The starting design is a 119-residue nanobody (VHH) set against a DUF1330 domain-containing protein, where it covers part of a helix and the strand beside it. All structures and binding effects described here are computed predictions, not experimental measurements.

Target sequence: MPKGYIIGHITVNDPEAYKEYIERDTPILLSHGARPIVRGGKAEVLEGETFERHVIFEFDSYEAALAAYNDPDYQEVAEIRRRTADSVILVVEGV

Starting nanobody: QVQLVESGGGLVQAGGSLRLSCGASGTILSINVVGWYRQASGKQRELVASIDDFGRTYYADSVKGRFTISRDNAKNTVYLQMNSLKPEDTAVYYCKATNLDGDKFYEYWGQGTQVTVSS

Modelled complex:
């Protein structure tokens, strides 16, 4: 069964407030079986426009990744990200 | 280093109950989440239930209301109480512990315990 991924592309506007989001979202994602593959690591833009911070969390399936994103506790915490950063968040199925 | 040992599996008739145990040796206080996974023959392994170090629980839809995860910190043990068992619950059950310390991710698996539910 293919893995599922939550991929986030983020430009942080308020770093102090954004830190609260990271602290509160991580336990929820881990409880859904997330494996952090990329968490704001070094990045270089080679083509196009981009965001500054990139995250990838791996899950056992596409549906597991969606379940984590749709968890009401996660969605409450995600409001912190929405007001403190510009972001694109997607779920992608792997191979 | 964390070592996990599952126990409590066995053969049970449909409608019955089993309690699985996941005993941990080492520093359990560094563990953020303990989860129970299962893998039926020919199927992919799936998360069944999890509990974090604050007591927050998660359950897969297929087991909600029938299974309960809990922990006993004094014994460094996590339990899965499985009630109203069905033949489709037949699987090898694995305990997994994870810790995310800064950016360092640690993952530990037990060897598994067989649960067989007969009709």

Residues are numbered sequentially along each chain, without an antibody numbering scheme. In CDR1, V33 rests on the target's helical residues L30 and S31. In CDR2, S50 hydrogen-bonds to the backbone of target S31, and Y58 lies against target H32. Nearby R56 touches target I28, hydrogen-bonds to S31 and forms salt bridges with D71 and D73.

CDR3 reaches the strand. Its L100 meets target L30, P36 and R39, and that arginine is also held by the nanobody's G102 backbone and D103 side chain. Nanobody F105 covers target R35 and P36, while E107 pairs with the charge of R35. Framework residues Q44 and L47 touch target M1 and H32, respectively.

The first mutant combines D52L, D53P, T98S and L100W, and its predicted affinity is higher. Where D52 only grazed target P27, leucine settles against P27, I28 and S31, a largely nonpolar patch that plausibly suits it better than a charge. W100 keeps target P36 and R39 and exchanges L30 for T26. Position 53 still has no steady partner, and S98 just brushes target L30. Nanobody V33 gains target P27, while G102 and D103 release target R39. Improved packing may outweigh those lost polar bonds, though no single mutation can be credited. This mutant becomes the parent sequence, the design on which further mutants are built and against which they are compared.

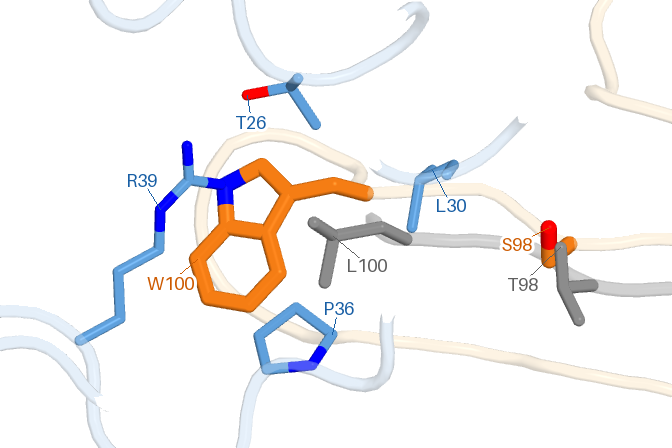
L100W and T98S near target T26, L30, P36 and R39, with old side chains in gray, new ones in orange and target residues in blue. The close-ups each come from a single predicted structure, whose polar contacts are dashed; a bond that most other predictions lack is treated as absent in the text.

With S50D, R56L, Y58K and S98E together, the nanobody ranks far worse. K58 takes over the salt bridges to target D71 and D73 that R56 made, and E98 adds one to target R35. However, the hydrogen bonds from positions 50 and 56 to target S31 disappear, and target H32 loses its packing with nanobody positions 47 and 58. New charge pairs apparently cannot replace a close fit along the helix.

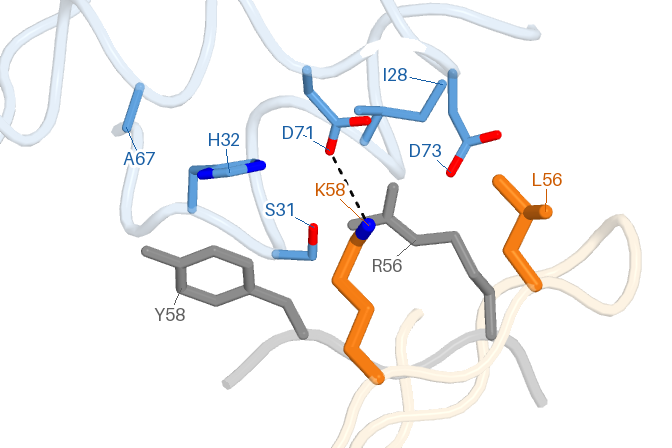
R56L and Y58K with target I28, S31, H32, D71 and D73.

R56N alone leaves predicted affinity about the same. Asparagine gives up the arginine's salt bridges and its bond to target S31, but hydrogen-bonds to target D73. A neutral polar link to this aspartate seems sufficient. The parent sequence keeps R56.

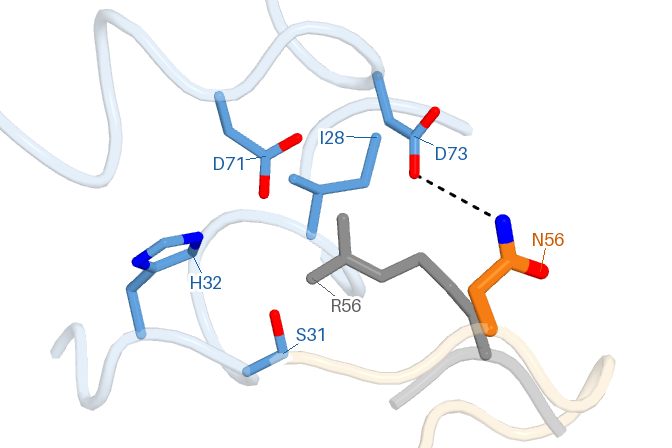
R56N beside target S31, D71 and D73.

At the same position, R56Y is predicted to weaken binding. Tyrosine loses the links to target S31, D71 and D73 and finds no lasting replacement. Comparison with asparagine suggests that the cost comes from losing touch with the acidic patch altogether, more than from losing the positive charge.

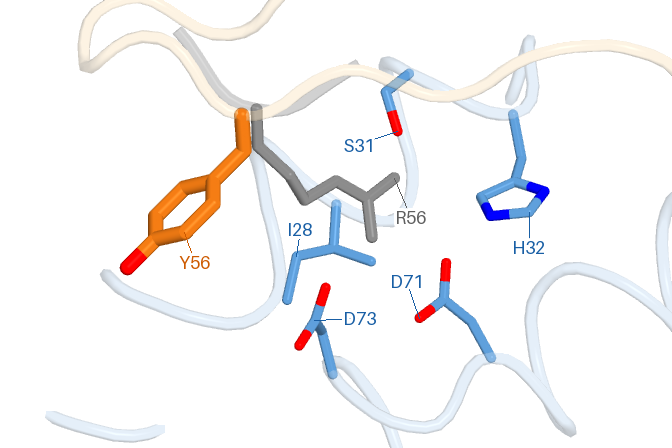
R56Y beside target S31, D71 and D73.

A mutant carrying L52I, Y58D, S98Y and E107I is predicted to bind far worse. It has no reliable placement on the target, so its contacts cannot be read. The mutations put at risk the fit of L52 on the helix, the packing of Y58 on target H32 and the salt bridge from E107 to target R35, but which matters most is unresolved.

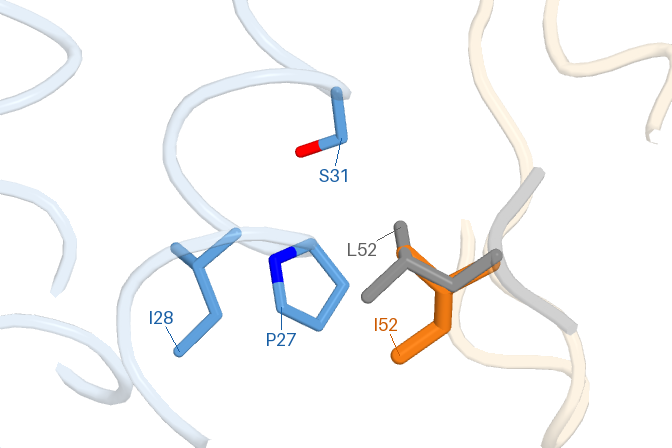
L52I, laid onto the parent's pose, with target P27, I28 and S31.

Combining S50W, L52I, R56L and E107H gives a far lower predicted affinity. Again the binding pose is uncertain. In the parent sequence, the small S50 sits against the backbone of target S31, where tryptophan may not fit, and the replacements at 56 and 107 remove charged partners for the target. L52I appears in both this mutant and the previous one, but that does not isolate its effect.

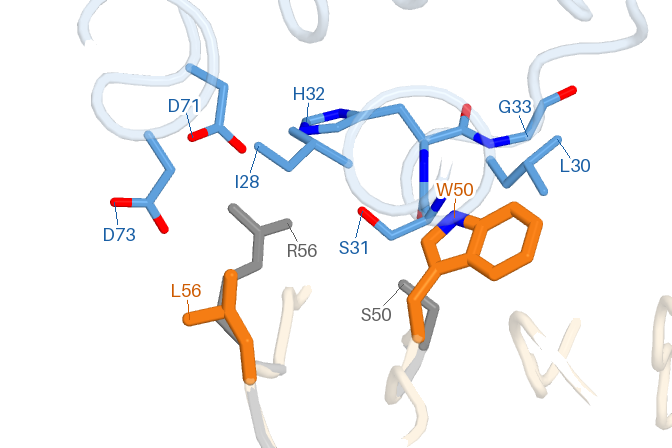
R56L and S50W, laid onto the parent's pose, with target residues including S31, H32, D71 and D73.

The single mutation Y58Q ranks about level with the parent sequence. Glutamine still lies against target H32, as tyrosine did, and adds hydrogen bonds to S31 and H32. Polar groups must give up bonds to water to make such contacts, which may be why there is no net gain. Y58 stays.

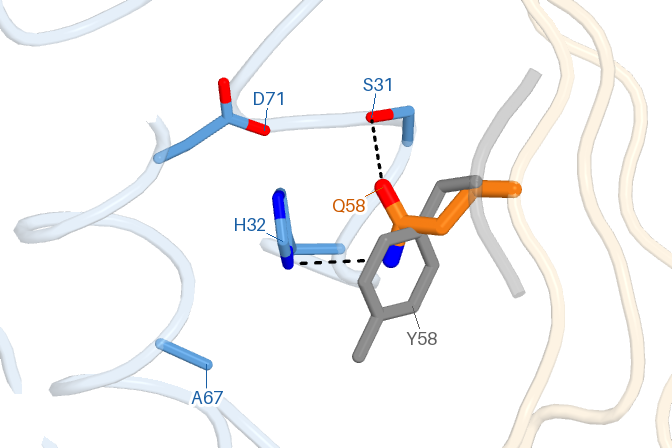
Y58Q with target S31, H32, A67 and D71.

In CDR3, W100Y is predicted to bind worse. Tyrosine touches the same target residues, T26, P36 and R39, and even hydrogen-bonds to R39, but nanobody F105 loses its contact with target R35. The broader tryptophan ring may fill this site more completely and help hold the rest of the loop in place.

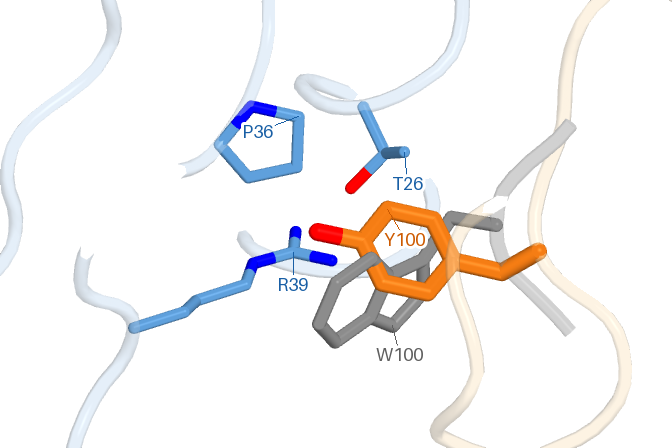
W100Y against target T26, P36 and R39.

Predicted affinity is far lower for the mutant with V33Y, S50T, L52G and S98L, which has no dependable pose. In the parent sequence, V33, S50 and L52 all close around target S31. Enlarging one side chain while removing another probably spoils the shape of that surface, although the individual effects cannot be separated here.

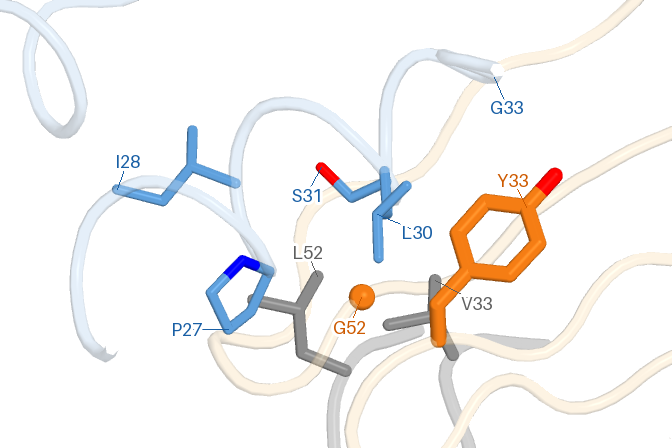
V33Y and L52G with target P27, I28, L30 and S31.

Y58N makes little difference to predicted binding. The short asparagine only skims target S31 and H32, where tyrosine sat firmly on H32. Together with the glutamine result, this suggests that the aromatic ring at 58 is dispensable. The parent sequence is unchanged.

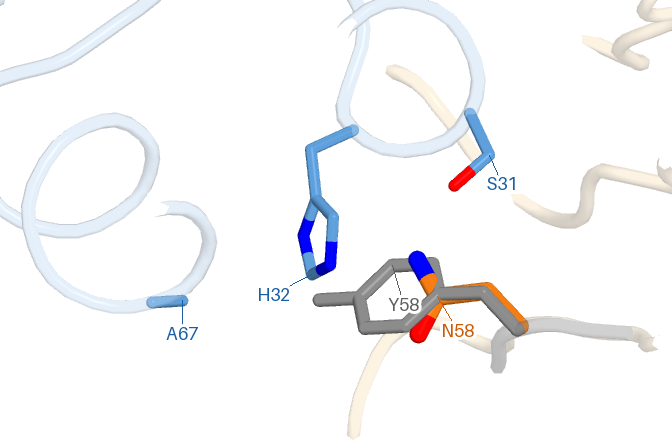
Y58N near target S31, H32 and A67.

The combination of Y58H, S98T, F105L and E107Y ranks worse. H58 contacts target S31 and H32, and T98 meets target L30, but neither L105 nor Y107 holds target R35 as its predecessor did. Nanobody W100 leaves target P36 and R39 and hydrogen-bonds to E23, while V33 loses target S31. New framework hydrogen bonds, from Q44 to target K3 and from L47 to target D60, do not appear to make up for the looser hold of CDR3 on the strand.

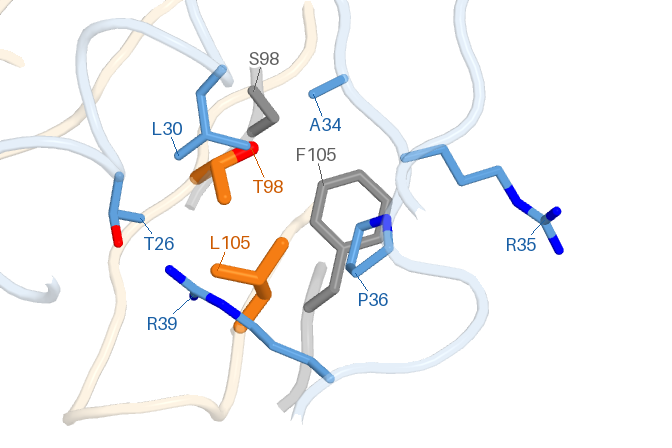
F105L and S98T with target residues including L30, R35, P36 and R39.

On its own, V33Y is predicted to weaken binding greatly. Valine fits against target P27, L30 and S31, whereas the tyrosine mutant cannot be placed with confidence. A large ring probably has too little room there. This mutation could by itself account for the result of the earlier combination that contained it.

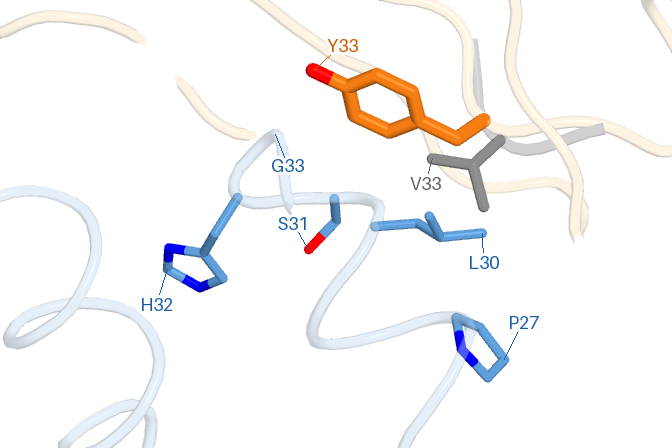
V33Y with target P27, L30, S31, H32 and G33.

With F54D in CDR2, the nanobody is predicted to bind better. Neither phenylalanine nor aspartate has a steady contact with the target, so direct contacts do not explain the gain. The visible change is at nanobody R56, which now lies against target D73 and keeps that salt bridge while letting go of S31 and D71. F54D is carried into the parent sequence.

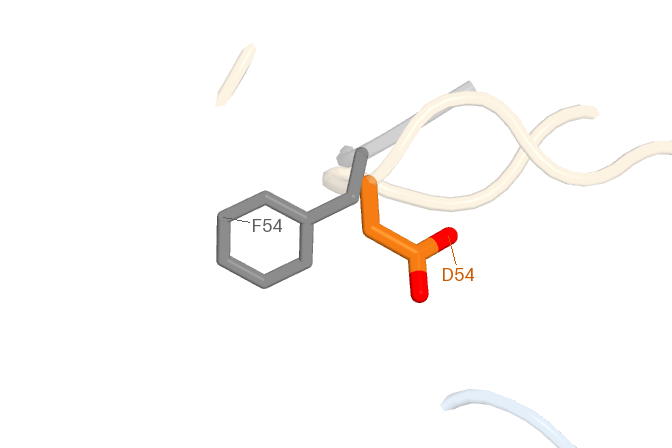
F54D, with no target residue close enough to be drawn.

Made on this updated parent sequence, V33A ranks far worse. Alanine still reaches target L30 but no longer P27 or S31. Since both a smaller and a much larger residue fare poorly, position 33 appears to need a side chain close to valine in size and shape.

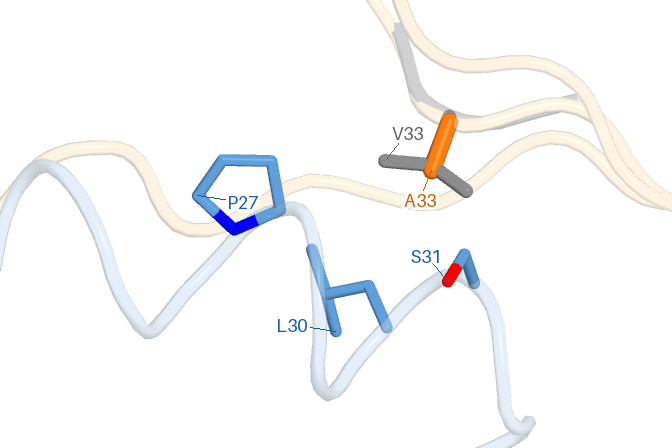
V33A facing target P27, L30 and S31.

S50G, R56I, Y58H and F105L together lower predicted affinity sharply. Glycine loses the serine's hydrogen bond to the backbone of target S31, and isoleucine hardly reaches target D73, with which arginine formed a salt bridge. H58 trades target H32 for S31, and L105 retains the phenylalanine's partners. The lost polar links in CDR2 are a plausible cause, though the smaller side chain at 105 could also contribute.

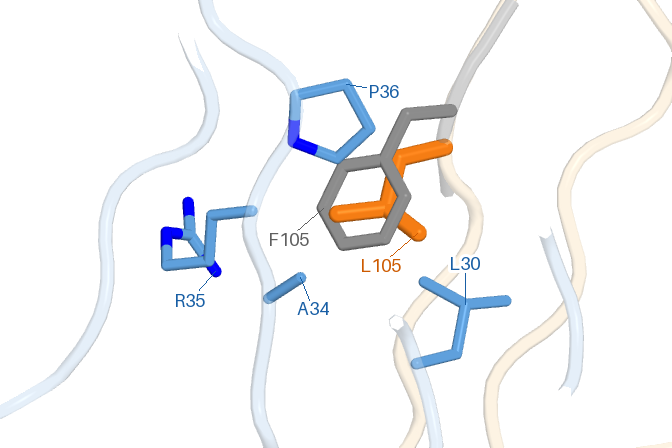
F105L against target L30, A34, R35 and P36.

When S50I, R56G, Y58E and N99E are introduced, the mutant is predicted to bind far worse. The nanobody shifts on the target, bringing E58 against target I22 and into a salt bridge with target R53. I50 and G56 make only glancing contacts, and E99 has no steady one. Nanobody V33, Q44 and L47 lose target S31, M1 and H32, respectively. The new salt bridge thus belongs to a displaced pose that gives up much of the original fit.

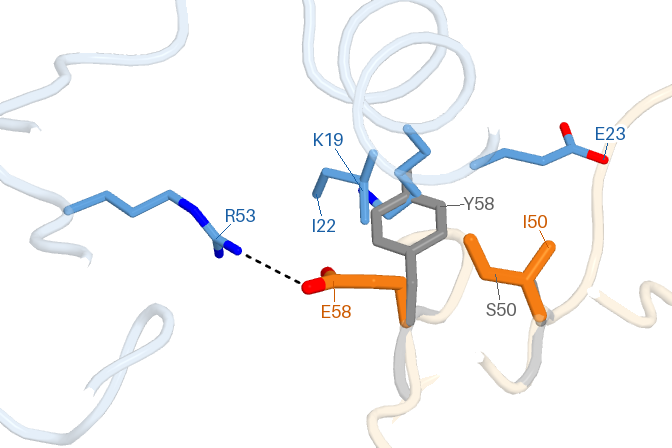
Y58E and S50I, with the parent laid onto the mutant's pose, near target K19, I22, E23 and R53.

For F105S, predicted affinity is much lower. Phenylalanine spans target L30, R35 and P36, linking helix and strand, while serine only grazes P36. Nanobody W100 also loses target P36. A small polar group presumably leaves this nonpolar surface uncovered and the tryptophan less well supported.

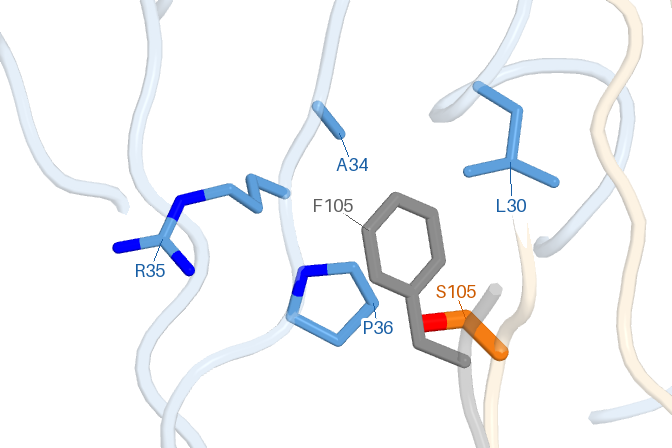
F105S against target L30, A34, R35 and P36.

A mutant with V33I, S50T, Y58E and S98G ranks far worse. No trustworthy pose emerges, so any explanation is tentative. V33I and S50T look conservative, but each adds a carbon where the parent sequence already sits against target S31. The new charge at 58 or the added flexibility at 98 could also be responsible.

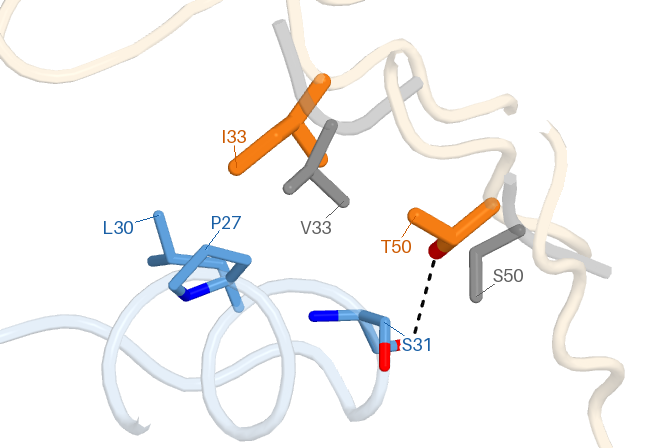
V33I and S50T with target P27, L30 and S31.

The best design overall carries D52L, D53P, F54D, T98S and L100W. It ranks far better than the starting nanobody, and its interface is predicted with confidence.

Final nanobody: QVQLVESGGGLVQAGGSLRLSCGASGTILSINVVGWYRQASGKQRELVASILPDGRTYYADSVKGRFTISRDNAKNTVYLQMNSLKPEDTAVYYCKASNWDGDKFYEYWGQGTQVTVSS

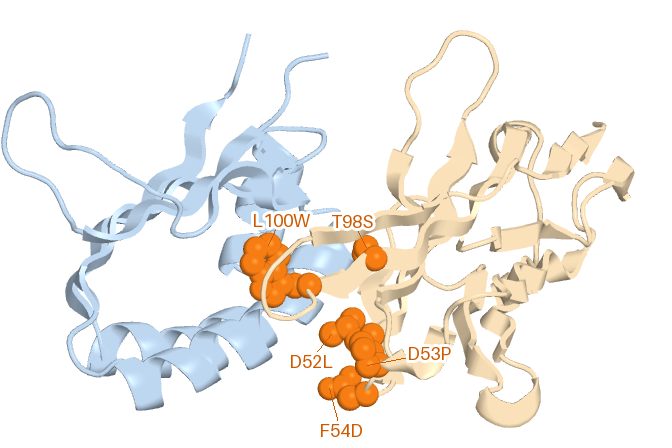
The whole final complex, with the target in pale blue, the nanobody in pale orange and the side chains that differ from the start as orange spheres.

Against this target, the predictions favor a binder that fits closely around the helical residues P27, I28, L30 and S31. On the nanobody, that means a compact valine at 33, accompanied in the best design by a nonpolar leucine at 52 and a small hydrogen-bonding serine at 50, although those two are changed only in combinations. Over the target strand at R35, P36 and R39, the predictions favor large hydrophobic rings, with tryptophan preferred to tyrosine at 100 and phenylalanine strongly preferred to serine at 105. An acidic residue at 107 complements target R35, though its separate contribution is untested.

Elsewhere there is more freedom. Nanobody position 56 accepts arginine or asparagine, each with a polar link to target D73, and position 58 accepts tyrosine, glutamine or asparagine. Aspartate is favored over phenylalanine at 54 despite having no steady contact. The predictions argue against shrinking or greatly enlarging V33, reducing the rings in CDR3, losing the link to target D73, or giving up the close fit on the helix in exchange for new salt bridges.